# Side-chain changes in a minibinder against a guanylate kinase-like domain

The binder covers a surface formed by a helical stretch, neighbouring strand residues and short loops, where nonpolar side chains lie among charged ones. This surface belongs to a guanylate kinase-like domain-containing protein from a Vulcanimicrobiota bacterium. The 63-residue minibinder meets it mainly through its second and third helices.

Target sequence: MAKIFLLDGPAGSGKSTITVKLLEHFGDRLVHCRRVTTRPRRPDDKNYDFIDQVAFGRMLTTKRFAAYRQFENGMSYGVLKDPIEKAVSNGRHAFSLMDLGTAEMARRCWPDCITIFLMAPLKVLEQRLIEKGAHDSEQIKERIRNAEAAFSKAPMYDYVIPNRQGKLEKAVDHLISILEKEMADDEAKTK

Starting binder: MKIKDYKTAEELYKAAKKLMKELGLYRVFKLFEKVFGKDGKPTYKQLKKFLQIFLDFNEEYKQ

Structure prediction before any mutation:
């Protein structure tokens, strides 16, 4: 009845920024379930719950994650089952970001979840990573290769949304339209 | 390119390969082939879905 929405996309695709605008639009109609991570906390972090490696490992072995990814740099990320399942059991629609390439894990956990892939041209992704100045050329190449791998799996998603350069507002409107449609279909069946 | 002009999976596969090379996305296509070609080759349905995504981005992906 209540829906689970999961947004994926490569680094530089704009998924964090779009999420902020999405949550502003929907307010109480959508429960934002934050991911957990082992990466160091930053001052303005609002999209994660932070845990240490031991806690992450314990959650992993006790199967607390619907989807997770562990990167070569030692940082780990996961989407917890319980917060999402609690929201849905209370009749509320849930939303979470996913880490790149984990949609298949999430679908095994929730076959009826709605998966959305935010896509941007590889050239745009590269430019944004360069502009951040936080990555050397080898790290940028690795992220582009990860994006290519994710692009190859785009057909597995229920929706693919373009985030063209300079068109952030259109991508946000598109995502809102998708969620409104999926929420309305459920409400129509209930009535 | 019109997907409907290609009637078999083999015809669509060749067209997809050519298009993805022209878009500079051949590595993406080869990875797609590995993901979906478990029994040899992607099906017509898989190729159609894949191609429609990248036809929507045609001008932005040209290099």
């Amino acid at each position: 009845m209540a829906k689970i929405f999961l947004l994926d996309g490569p680094a530089g695709s704009g998924k964090s920024t779009i999420t902020v605008k999405l949550l502003e639009h929907f307010g109480d109609r959508l429960v934002h379930c934050r991911r957990v991570t082992t990466r160091p906390r930053r001052p303005d972090d609002k999209n994660y719950d932070f845990i240490d490696q031991v806690a992450f490992g314990r959650m992993l072995t006790t199967k607390r994650f619907a989807a997770y990814r562990q990167f070569e740099n030692g940082m780990s990320y996961g989407v917890l089952k319980d917060p999402i399942e609690k929201a849905v059991s209370n009749g509320r629609h849930a939303f979470s970001l996913m880490d790149l390439g984990t949609a298949e894990m999430a679908r095994r956990c929730w076959p009826d979840c709605i998966t959305i892939f935010l896509m941007a041209p590889l050239k745009v992704l590269e430019q944004r990573l360069i502009e951040k100045g936080a990555h050397d050329s080898e790290q940028i190449k690795e992220r582009i290769r990860n994006a290519e791998a994710a692009f190859s799996k785009a057909p597995m998603y229920d929706y693919v949304i373009p985030n063209r350069q300079g068109k952030l507002e259109k991508a946000v409107d598109h995502l809102i339209s998708i969620l409104e449609k999926e929420m309305a279909d459920d409400e129509a069946k209930t009535k | 390119m019109k997907i409907k002009d290609y009637k078999t999976a083999e015809e669509l596969y060749k067209a997809a390969k050519k298009l993805m090379k022209e878009l500079g996305l051949y590595r993406v296509f080869k990875l797609f082939e590995k993901v979906f070609g478990k029994d040899g080759k992607p099906t017509y349905k898989q190729l159609k879905k894949f191609l429609q995504i990248f036809l929507d981005f045609n001008e932005e992906y040209k290099q």

All structures and outcomes here come from computational prediction, and none is measured. Each variant is made from, and compared with, the working design, meaning the best one so far. Residues cited with numbers above 100 belong to the target, and the rest to the binder.

## 1. V35N

Val35, in the binder's second helix, rests against the target's Lys153. With asparagine here, the variant comes out ahead in the prediction and becomes the working design. Asn35 keeps that contact and adds a hydrogen bond to the backbone of Ser152, which plausibly outweighs the loss of binder Phe36's contact with Pro155.

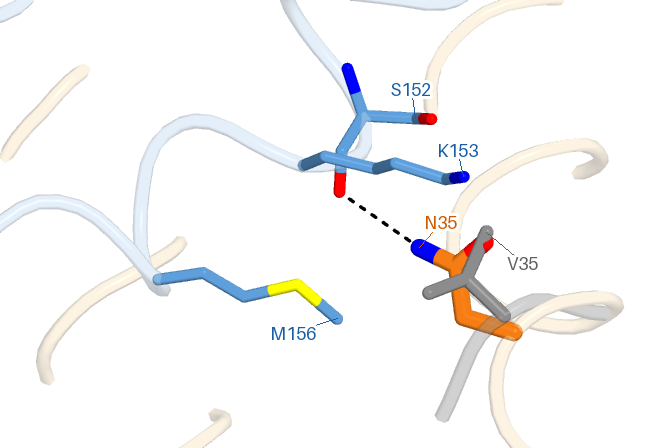
V35N, with the old side chain in gray, the new one in orange, and target residues Ser152, Lys153 and Met156 in blue. Each close-up shows one of several predicted models, with close polar atoms joined by dashes; some don't hold up in repeat predictions, and the text doesn't count them.

## 2. D56E

In the third helix, Asp56 forms a hydrogen bond through its backbone to the target's Arg164. The longer glutamate is predicted to be tolerated, without gain, so Asp56 stays. Glu56 has no stable partner, and binder Glu60 loses its Arg164 salt bridge and Pro121 contact. A new contact between Phe57 and Ala120 may compensate.

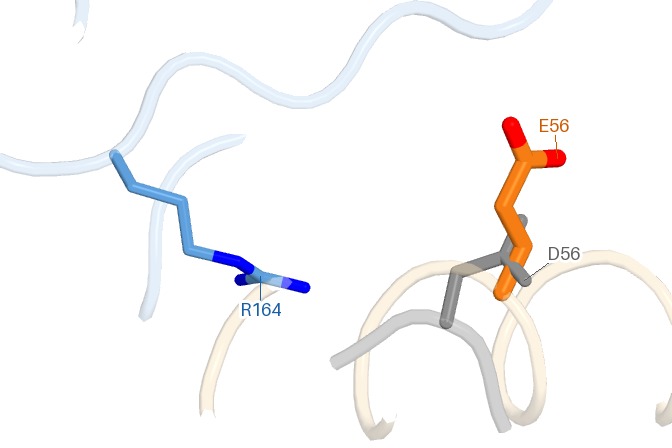
D56E beside the target's Arg164.

## 3. K49L

Lys49, also in the third helix, lies against the target's Pro155 and hydrogen-bonds to its backbone. With leucine, predicted affinity falls sharply, and lysine is retained. Leu49 still touches the proline, but its side chain cannot donate a hydrogen bond, a likely cause of the decline. Binder Arg27 also comes near the like-charged Arg145.

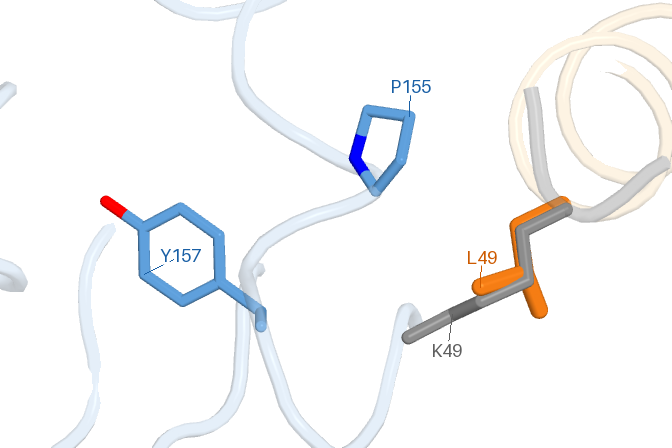
K49L with target residues Pro155 and Tyr157.

## 4. Y61K

Tyr61, in the binder's terminal loop, touches the target's Pro121. Lysine leaves the prediction about level, and the working design is unchanged. Lys61 makes no lasting contact, and Glu60 also leaves Pro121, suggesting that these peripheral contacts contribute little.

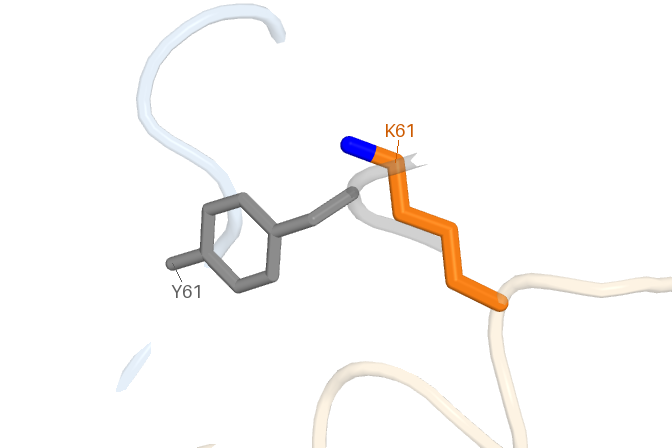
Y61K, with the old binder laid onto the new pose and no target residue near enough to draw.

## 5. V28T

From the second helix, Val28 meets the target's Glu148, Phe151 and Ser152. The modelled interface deteriorates markedly with threonine, and the variant is set aside. Thr28 keeps Phe151 and Ser152, but both it and binder Leu31 lose Glu148. Replacing a methyl with a hydroxyl that finds no hydrogen-bond partner on the target may be costly in this setting.

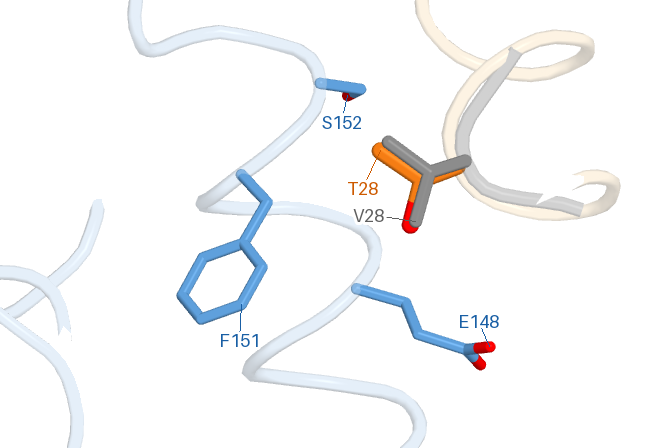
V28T among target residues Glu148, Phe151 and Ser152.

## 6. V28L+F50Y+I53V

Val28 now changes alongside two third-helix residues: Phe50, which touches the target's Pro155, and Ile53, which reaches Met119, Ala154, Pro155 and Val160. The combination comes out far behind in the prediction and is dropped. The binder cannot be placed reliably, so its new contacts are unknown. Reshaping several central side chains may spoil the fit, but no single change can be blamed.

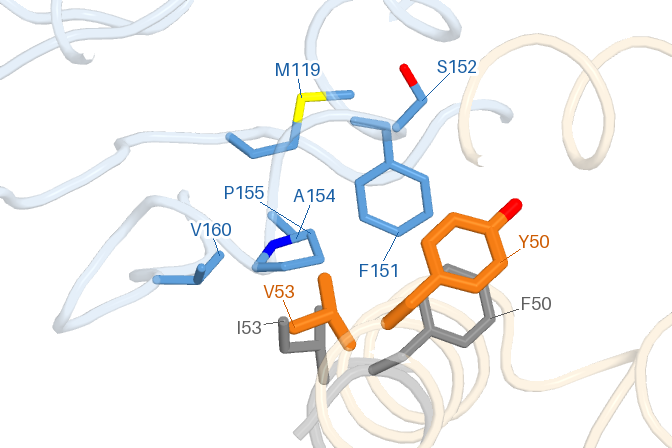
I53V and F50Y with target residues Met119, Phe151, Ser152, Ala154, Pro155 and Val160.

## 7. N35R

Asn35 touches the target's Lys153 and bonds to the Ser152 backbone. Predicted affinity rises with arginine, which enters the working design. Arg35 gives up the hydrogen bond and stays against Lys153 despite their shared positive charge, so the contacts do not explain the gain. Since asparagine and arginine both improve on valine, the position may prefer a polar side chain.

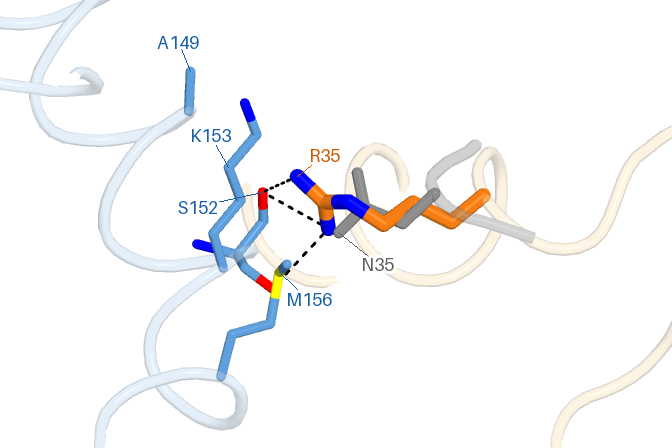
N35R with target residues Ala149, Ser152, Lys153 and Met156.

## 8. V28T

Threonine is tried again, now with Arg35 present, in place of a Val28 that still contacts Glu148, Phe151 and Ser152. The change is predicted to be damaging and is not kept. This time Thr28 hydrogen-bonds to the backbone of Glu148, and binder Arg27 to that of Arg145, although Leu31 again loses Glu148. Satisfying the hydroxyl may explain why the penalty is milder than before.

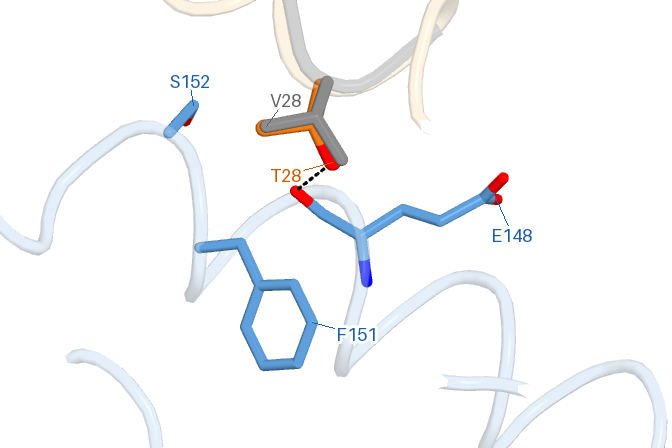
V28T beside the target's Glu148, Phe151 and Ser152.

## 9. F50I

The aromatic Phe50 lies against the target's Pro155. The isoleucine variant comes out behind in the prediction, so phenylalanine remains. Ile50 still reaches Pro155, and there are gains elsewhere, including a hydrogen bond from binder Lys49 to the Tyr157 backbone. Aromatic faces pair well with proline rings, an interaction that a branched aliphatic chain probably cannot replace.

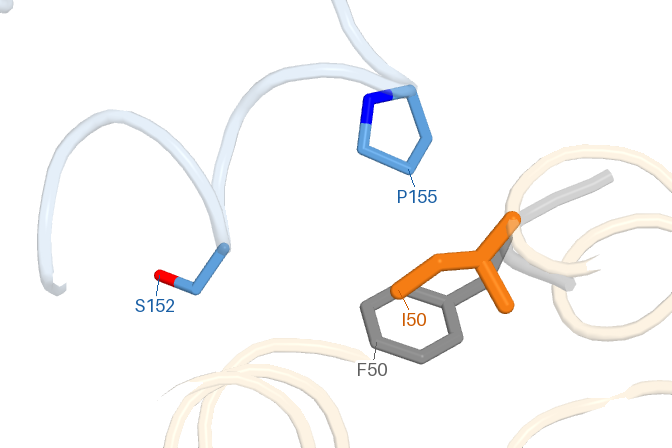
F50I with target residues Ser152 and Pro155.

## 10. V28F+K49S+I53L

Before these changes, Val28 contacts Glu148, Phe151 and Ser152, Lys49 bonds to the Pro155 backbone, and Ile53 touches Ala154, Pro155 and Val160. Predicted affinity falls steeply, and the working design stands. No dependable arrangement of the complex emerges. Crowding at position 28, shorter reach at 49 and altered branching at 53 are possible causes that cannot be separated here.

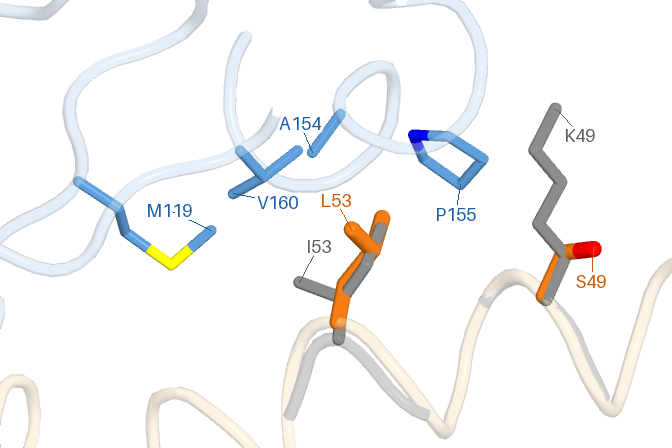
I53L and K49S, with the variant laid onto the earlier design's pose, beside target residues Met119, Ala154, Pro155 and Val160.

## 11. Y13E+V28T+F57V

Tyr13, in the first helix, has no regular contact with the target. Val28 meets Glu148, Phe151 and Ser152, while Phe57, in the third helix, covers Met119, Ala120, Pro121 and Pro162. The modelled interface improves, and all three changes are carried forward.

Glu13 stays off the interface, Val57 keeps the partners of the larger ring, and Thr28 bonds to the Glu148 backbone. Elsewhere in the binder, Leu25 gains Phe151, Phe36 gains Met156 and Arg27 bonds to the Arg145 backbone, while Leu31 loses Glu148. Because V28T alone was unfavorable twice, the benefit presumably comes from one or both of the other changes, or from the combination.

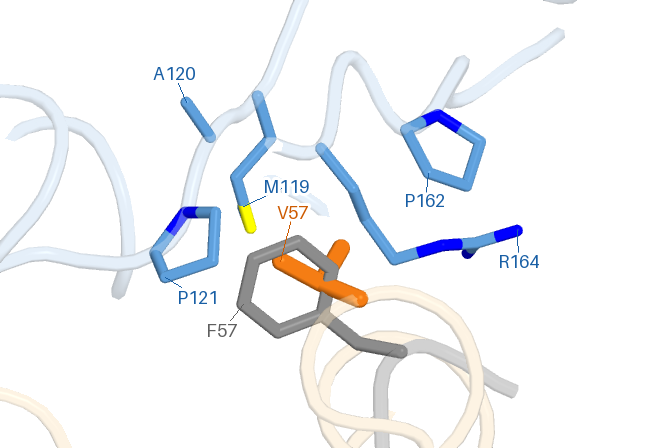
F57V with target residues Met119, Ala120, Pro121, Pro162 and Arg164.

## 12. E60D

In the current working design, the loop residue Glu60 has no persistent target partner. Shortening it to aspartate is predicted to be severely damaging, and glutamate stays. Asp60 likewise has no partner, while binder Ile53 loses Met119 and Phe36 gains Lys153. An indirect shift in packing is possible, but these differences hardly account for so large an effect.

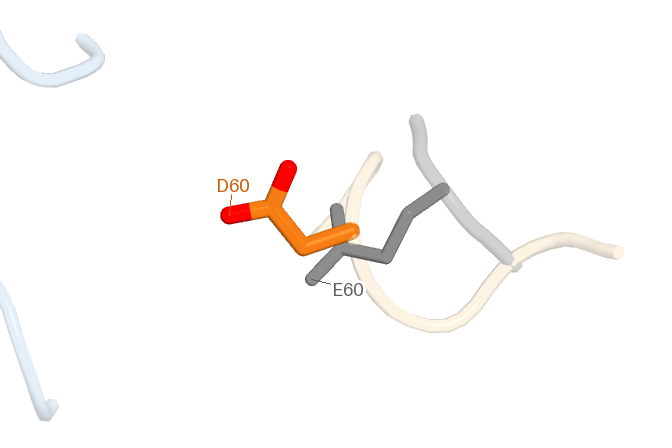
E60D, with no target residue close enough to be shown.

## 13. F50L

Leucine now replaces Phe50, the neighbour of the target's Pro155. The modelled interface deteriorates, and the change is discarded. As with isoleucine, the proline contact survives and Lys49 gains a bond to the Tyr157 backbone. Two aliphatic replacements with the same result strengthen the inference that the ring's size or flat face matters.

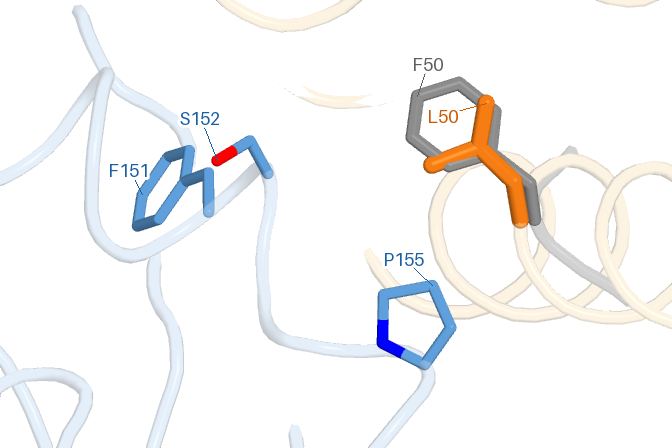
F50L with target residues Phe151, Ser152 and Pro155.

## 14. L31F

Leu31, in the second helix, sits against the target's Ala149. Phenylalanine comes out far behind in the prediction, so leucine is kept. Phe31 touches the same alanine, but binder Arg27 loses its bond to the Arg145 backbone. The bulkier ring may prevent this helix from seating closely.

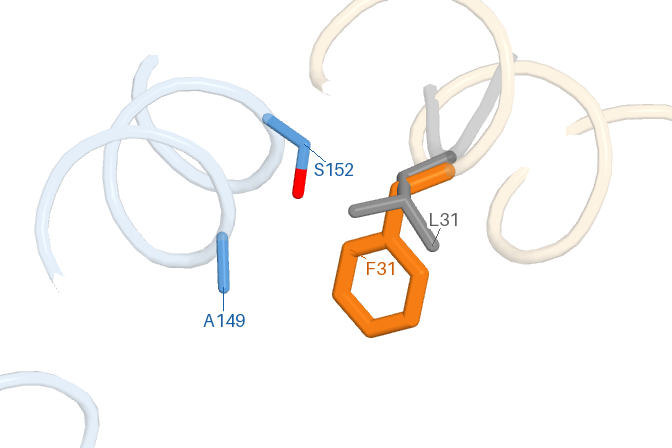
L31F beside target residues Ala149 and Ser152.

## 15. E11A

Glu11 lies in the first helix and does not consistently touch the target. With alanine, predicted affinity is essentially unchanged, and the variant is not adopted. Ala11 makes no stable contact either, as expected of a position outside the interface.

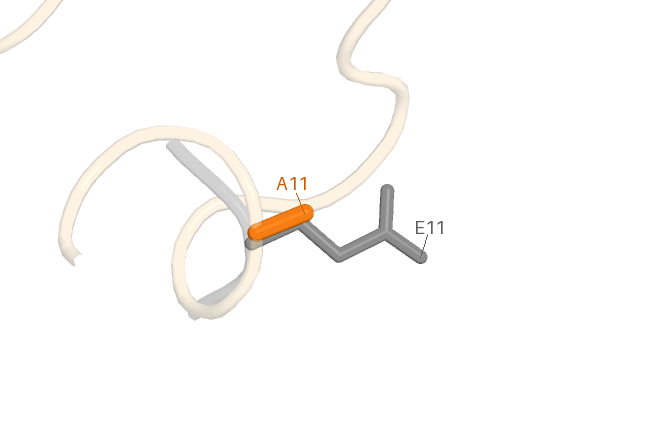
E11A, with no target residue within drawing range.

## What the predictions favor on this target

The best design overall is variant 11, which differs from the start by Y13E+V28T+V35R+F57V. It comes out far ahead of the starting binder in the prediction, and its interface is modelled with confidence.

Final binder: MKIKDYKTAEELEKAAKKLMKELGLYRTFKLFEKRFGKDGKPTYKQLKKFLQIFLDVNEEYKQ

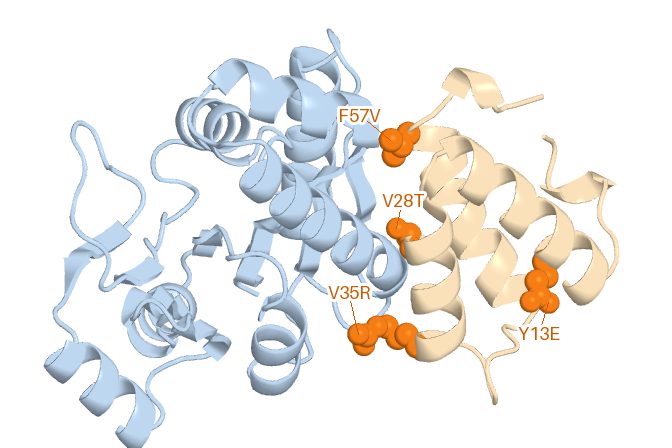
The final complex, with the target in pale blue, the binder in pale orange and the side chains that differ from the start as orange spheres.

The predictions favor a closely fitted, largely nonpolar face spanning two helices. In the third helix, Ile53, Phe54 and Val57 gather around the target's Met119. The target's Pro155 appears best served by an aromatic ring at binder position 50 and a long hydrogen-bond donor, lysine, at 49.

In the second helix, Leu25, Thr28, Leu31 and Phe32 supply the packing, and Arg27 forms a salt bridge with Glu148. Leucine is favored over phenylalanine at 31, and a polar residue at 35, with arginine the best of those tried. Position 28 seems to suit a small branched side chain: valine is preferred in single comparisons, and threonine succeeds only alongside Y13E+F57V.

The changes to avoid are added bulk at 31, aliphatic replacements at 49 or 50, and the tested combinations that enlarge residue 28 while reshaping the third helix. The changes tried at 11, 56 and 61 make little difference, but Glu60 is best left unshortened, a reminder that a residue can matter to the prediction without steadily touching the target.